Engineer: The target is a DUF2147 domain-containing protein from Bacteroidota: MLIISTLLFFVLHATSAQDPIIGQWKTIDDETGKPRSVVEIYKKGDMYYGKVVDMFLEPHEDPDPVCDDCDEDDPRYMQKTMGMEILKGAKKEGDEYVDGKILDPENGKVYSCKLWMEDGQLKLRGYIAFFYRTQTWLKYE

The starting design is a 71-residue minibinder: QDPLDYFKNPRGREIVKRLLKALEKYAGKDPGNSPEQRKAWKDIMEMLEALNEIYADDPEALAMIEKLFGR

Computed backbone of the complex, before any changes:
């Protein structure tokens, strides 16, 4: 009888809070409003990263693209977009994940970024200097 | 000191003036996702890239660019 109570207590302790941004997310093309890729977000140490795990390419597009517009000093230069770690180094501060870097493999540009959850959706705000744009990424089941 | 004094190149100085106007218009505001706002994003990116190229060997100008237009 005491063992049953202890097991229930341990079951309740086995549930750990999962970071809400960890998982797979559909990115949305700003111009078409359609899904463009799937990014998997994961934690390494105290920081958060994201890699491309799927792409929704049009029939006329290169089916296996590389980042040929990346900076030649970036290790991702000429590497396949599939599997590429495009989000690096975001830090959890309260309900936000700040000081991240996000690469757009289609133009090779790296932007500072911040992420947060809003109504079950992932917000990603990219910055170019004082100007910013916010994207909404949708949970990918 | 006038921040424009850091930008001797006439093309670069004109770009800085355009960026100062954009700063006044957009700083601290969510611009949305209209075609106009997507064009503004691209235009600001291109202007900052041009400044970094024009002033690549001028660390004082590069520092002033970051001071004026940085996040």

Where do they meet?

Analyst: Mainly along the target's strands, around a largely hydrophobic stretch from Tyr127 to Tyr132, with the charged Lys109, Arg125 and Arg133 nearby. All structures and binding effects here are predicted by computation, not measured in a laboratory.

Engineer: What does Gln37→Arg + Arg71→Gln do to the binder?

Analyst: It is predicted to impair binding. Originally, Arg71 rests against the target's Tyr127 and Gln37 grazes its Phe131. This candidate cannot be placed reliably, so its contacts are unknown, and the start remains the current lead.

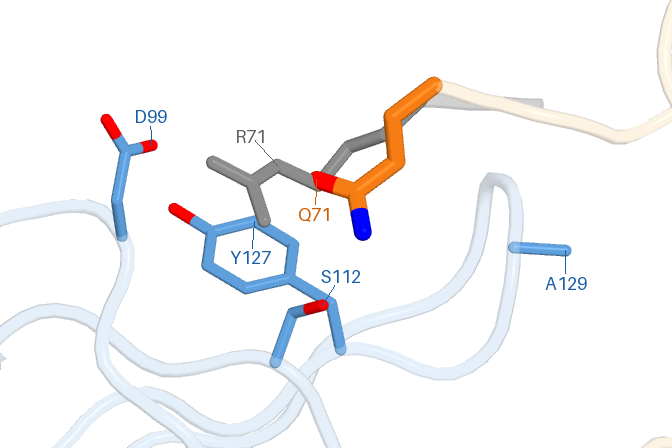
Arg71→Gln, with the old side chain gray, the new one orange, and target Asp99, Ser112, Tyr127 and Ala129 blue. Throughout, dashed lines are the polar contacts of just the one model drawn; only those that persist from model to model count as bonds in the text.

Engineer: And Tyr26→Phe + Glu49→Lys?

Analyst: That candidate is predicted to bind much more weakly, and has no dependable pose. In the current lead, Tyr26 contacts target Phe131 and Glu49 forms a salt bridge with target Lys109. Two facing lysines might repel, though losing the tyrosine hydroxyl could also matter.

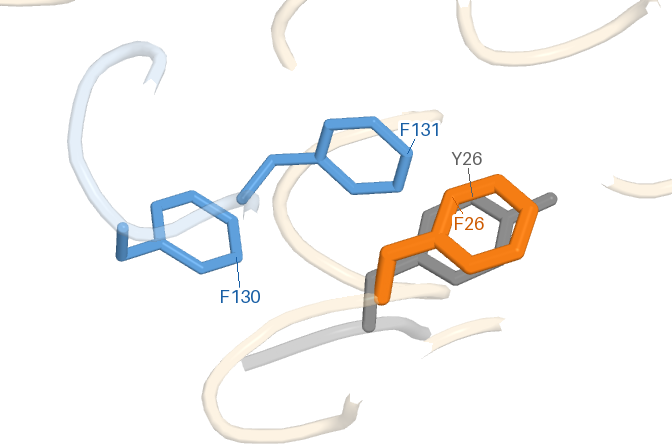
Tyr26→Phe beside target Phe130 and Phe131.

Engineer: What about Ala27→Arg + Leu48→Phe?

Analyst: This is a better predicted binder and becomes the current lead. On helix 2, Leu48 only brushes target Ile128 and Ala129, whereas phenylalanine packs against both and Phe130. Binder Ala40 also gains contact with target Phe131. Neither residue at loop position 27 makes steady contact, so fuller hydrophobic packing by the ring is the likelier, though unproven, explanation.

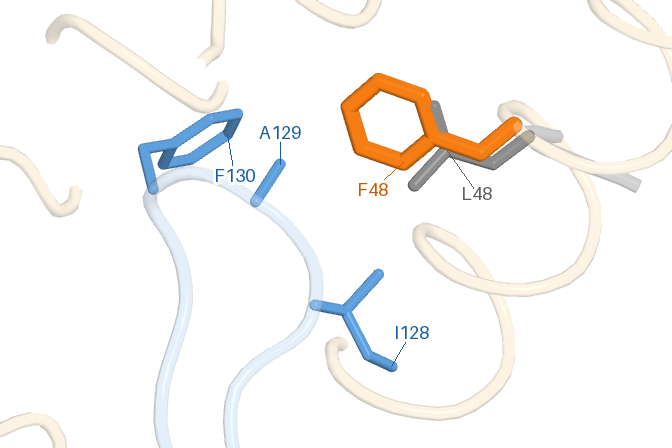
Leu48→Phe with target Ile128, Ala129 and Phe130.

Engineer: From there, Ala40→Leu + Phe48→Val?

Analyst: The pair is expected to hurt. Leu40 touches target Phe131 just as alanine does, but the short valine keeps only target Ile128, losing Ala129 and Phe130. That lost reach may be the cost.

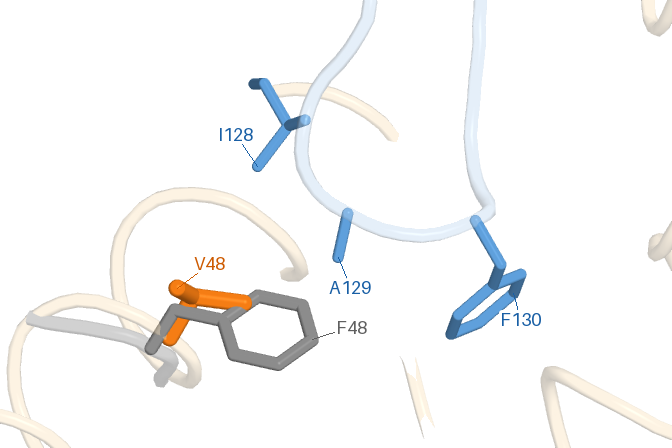
Phe48→Val with target Ile128, Ala129 and Phe130.

Engineer: How does Ile44→Tyr + Phe48→Trp fare?

Analyst: It is a poorer predicted binder. Position 44 on helix 2 still meets target Phe131, but Trp48 misses target Phe130. Binder Ala40 loses target Phe131, while Arg38 gains target Arg133. The bulkier rings may fit this surface less well.

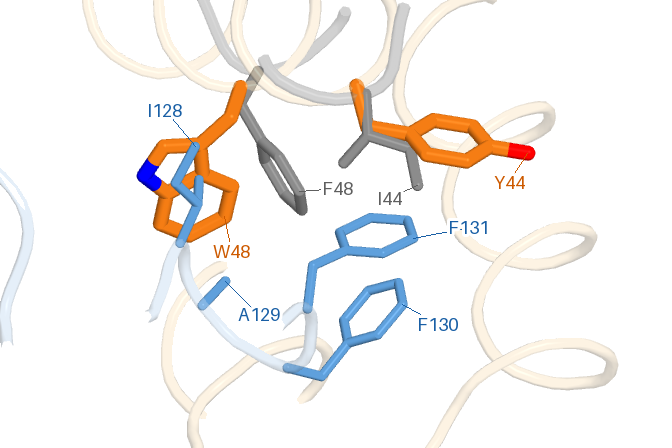
Ile44→Tyr + Phe48→Trp near target Ile128, Ala129, Phe130 and Phe131.

Engineer: And Phe69→Arg alone?

Analyst: It is predicted to impair binding. Phe69, on helix 3, lies against target Phe130, and their backbones share a hydrogen bond. The arginine candidate's placement is uncertain, but a charged group is plausibly a poor replacement for that ring contact.

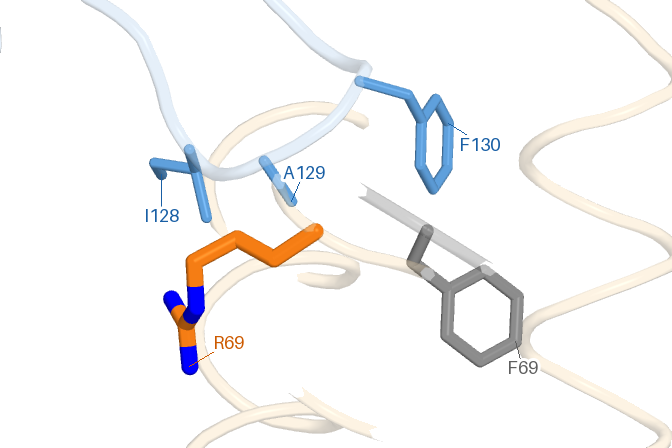
Phe69→Arg, overlaid on the earlier design's pose, with target Ile128, Ala129 and Phe130.

Engineer: What happens with Ala22→Trp + Asp30→Tyr?

Analyst: They are expected to hurt badly. Ala22, on helix 1, sits against target Phe130, and the binder's loop residue Asp30 meets target Tyr132 through packing and a backbone hydrogen bond. Two large rings might crowd these spots, but no trustworthy pose is available to show it.

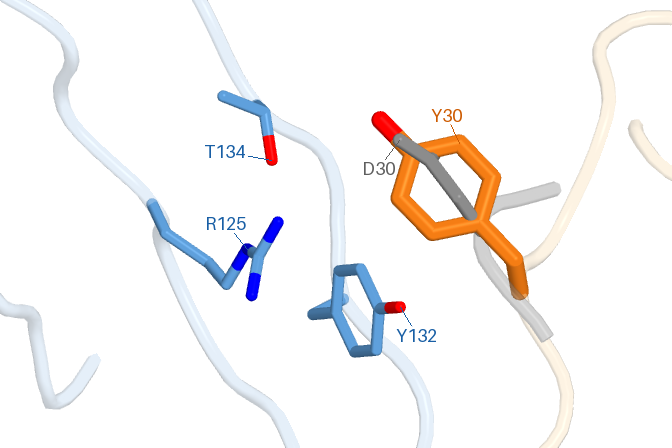
Binder Asp30→Tyr near target Arg125, Tyr132 and Thr134.

Engineer: And Leu23→Lys + Gln37→Gly?

Analyst: This candidate is predicted to bind much more tightly and becomes the current lead. Lys23, on helix 1, keeps leucine's contact with target Phe130, while Gly37, on helix 2, largely gives up glutamine's contacts with target Phe131 and Arg133. The binder's loop loses hydrogen bonds and packing at target Tyr132, but its Asp30 now touches target Arg133 and hydrogen-bonds to the Thr134 backbone. Binder Leu19 gains target Phe130. Removing the glutamine side chain may let the loop resettle, though neither substitution can take sole credit.

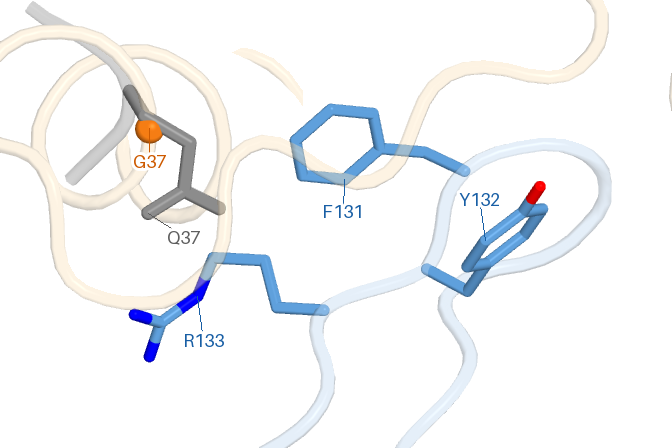
Gln37→Gly with target Phe131, Tyr132 and Arg133.

Engineer: What about Ala40→Gly?

Analyst: It is predicted to bind more weakly. Alanine's methyl group nestles against target Phe131, and glycine scarcely reaches it. Glycine may also destabilize helix 2.

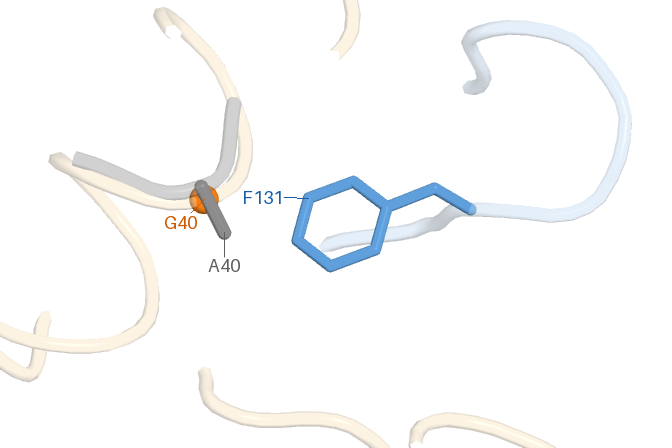
Ala40→Gly beside target Phe131.

Engineer: And Gly28→Leu?

Analyst: That gives a far poorer predicted binder. Glycine's light touch on target Tyr132 disappears, and binder Asp30 stops packing against target Arg133 and Thr134, although binder Trp41 gains Tyr132. The loop may need glycine's small size or backbone freedom.

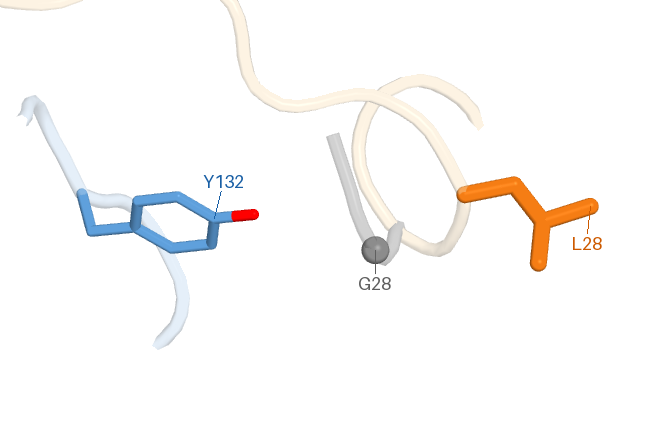
Gly28→Leu beside target Tyr132.

Engineer: How about Asn33→His + Arg71→Phe?

Analyst: Together they are predicted to impair binding. Loop residue Asn33 simply touches the target's Asp30, whereas histidine hydrogen-bonds to the target's Asp30, Arg133 and Thr134 backbone. However, Phe71 keeps target Ala129 but loses Tyr127, and the binder's own Asp30 loses a salt bridge with target Arg125. Helix 1 contacts also shift from target Phe130 toward Phe131. The losses may outweigh the added hydrogen bonds.

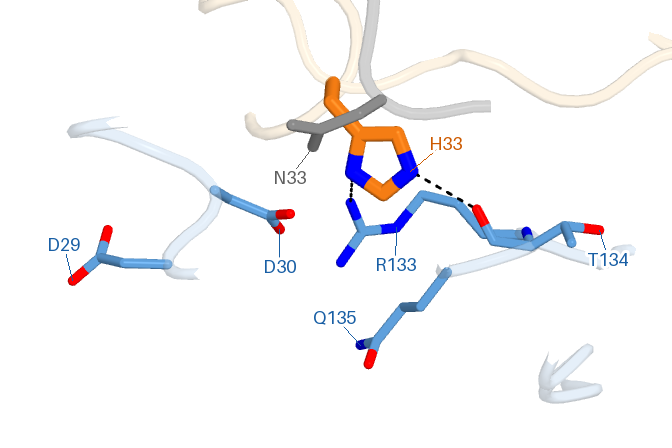
Asn33→His with target Asp30, Arg133 and Thr134.

Engineer: What does Pro31→Leu do?

Analyst: It is predicted to improve binding and joins the current lead. Proline leans on target Phe131 and Arg133; leucine instead makes a backbone-to-backbone hydrogen bond with target Tyr132. Proline is rigid and lacks an amide hydrogen, so replacing it may let the loop pair with the strand. Binder Leu19 and Ala22 also move from target Phe130 to Phe131, while binder Arg27 picks up Phe130.

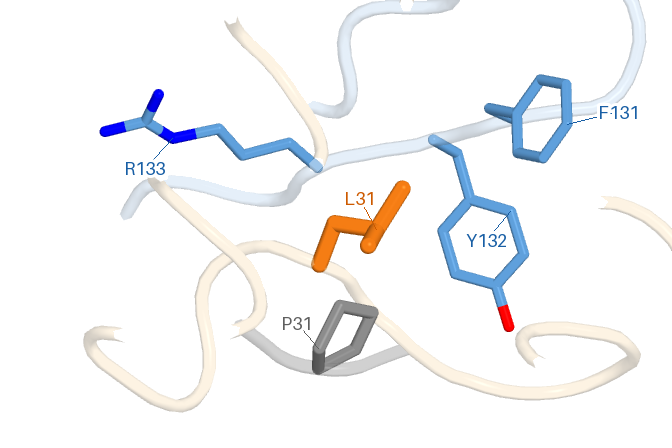
Pro31→Leu with target Phe131, Tyr132 and Arg133.

Engineer: And Arg27→Glu + Phe48→Arg?

Analyst: This pair is expected to hurt. Glu27 loses arginine's contact with target Phe130. Phe48 now covers target Ile128, Ala129 and Phe131, of which Arg48 retains only Ile128. A charge probably suits that nonpolar patch poorly, though either substitution could contribute.

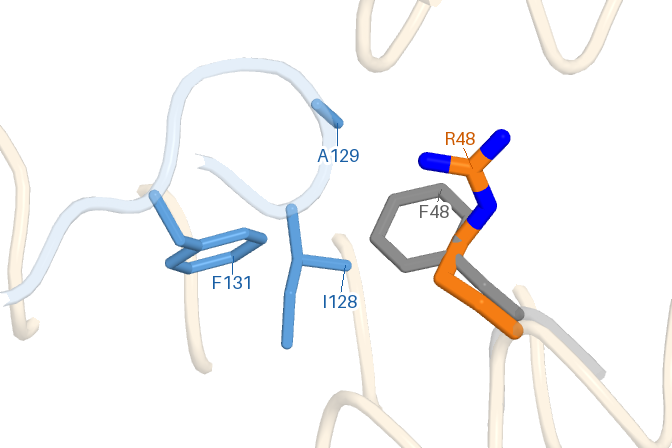
Phe48→Arg with target Ile128, Ala129 and Phe131.

Engineer: What about Gly28→Val + Phe69→Leu?

Analyst: The candidate is predicted to bind more weakly. Leu69 preserves the backbone hydrogen bond with target Phe130. Val28, however, loses glycine's backbone hydrogen bond to target Tyr132, and binder Lys29 loses its own, suggesting that the trouble lies in the loop.

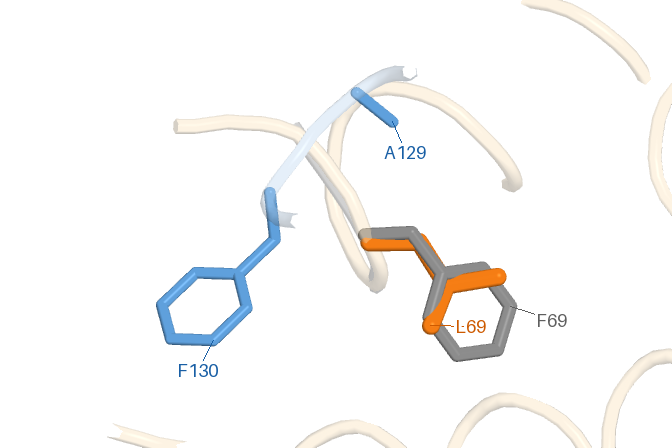
Phe69→Leu beside target Ala129 and Phe130.

Engineer: And Asp30→Trp + Phe48→Tyr?

Analyst: That is a much poorer predicted binder. Trp30 still lies against target Tyr132, Arg133 and Thr134, but forfeits aspartate's salt bridge to target Arg125 and hydrogen bonds to Thr134. Binder Gly28 and Lys29 also lose their bonds to Tyr132, and Tyr48 misses target Phe131. Bulk seems unable to replace the polar network, although the added hydroxyl at 48 may share the blame.

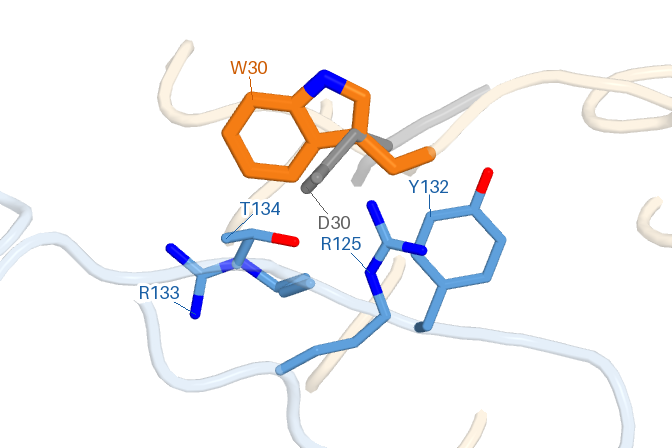
Binder Asp30→Trp with target Arg125, Tyr132, Arg133 and Thr134.

Engineer: How does Arg27→Gly + Glu49→Gln compare?

Analyst: It is predicted to bind about as tightly, so the current lead stays. Gly27 hardly reaches target Phe130, which arginine contacts, and Gln49 trades the salt bridge with target Lys109 for a hydrogen bond. Unless the effects cancel, Arg27 seems dispensable and a neutral partner for Lys109 sufficient.

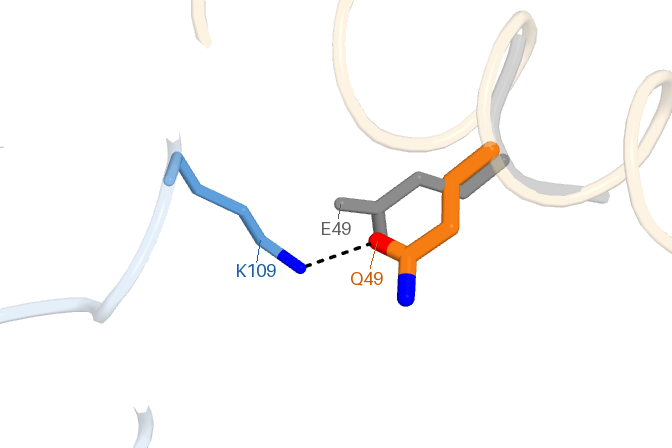
Glu49→Gln beside target Lys109.

Engineer: Which design ranks highest overall?

Analyst: The one carrying Leu23→Lys + Ala27→Arg + Pro31→Leu + Gln37→Gly + Leu48→Phe, which is predicted to bind much more tightly than the start, with a confidently modelled interface: QDPLDYFKNPRGREIVKRLLKAKEKYRGKDLGNSPEGRKAWKDIMEMFEALNEIYADDPEALAMIEKLFGR

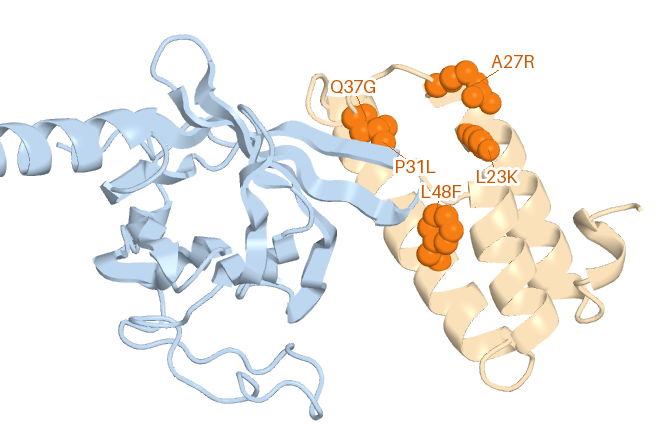
The final complex, with the target pale blue, the binder pale orange, and side chains that differ from the start as orange spheres.

Engineer: So what does this target want from a binder?

Analyst: The predictions favor well-fitted hydrophobic cover over target Ile128 to Phe131. That means phenylalanine at binder position 48, though every comparison there includes a second substitution, and alanine rather than glycine at 40. Binder Leu19, Ala22, Tyr26 and Ile44 surround target Phe131, and Phe69 bonds to the target backbone. Binder Trp41 and Met45 both contact target Tyr111 and Ile128, but neither is varied.

They also favor a binder loop that hydrogen-bonds along the target strand: glycine at 28, aspartate at 30 facing target Arg125 and Thr134, and leucine rather than proline at 31. Lys23 and Gly37 are favored as a pair, as is glutamate or glutamine at 49, opposite target Lys109. They disfavor larger side chains at 28 and arginine at 69 and, less certainly because the substitutions come paired, aromatic rings at 30 and positive charge at 48 or 49.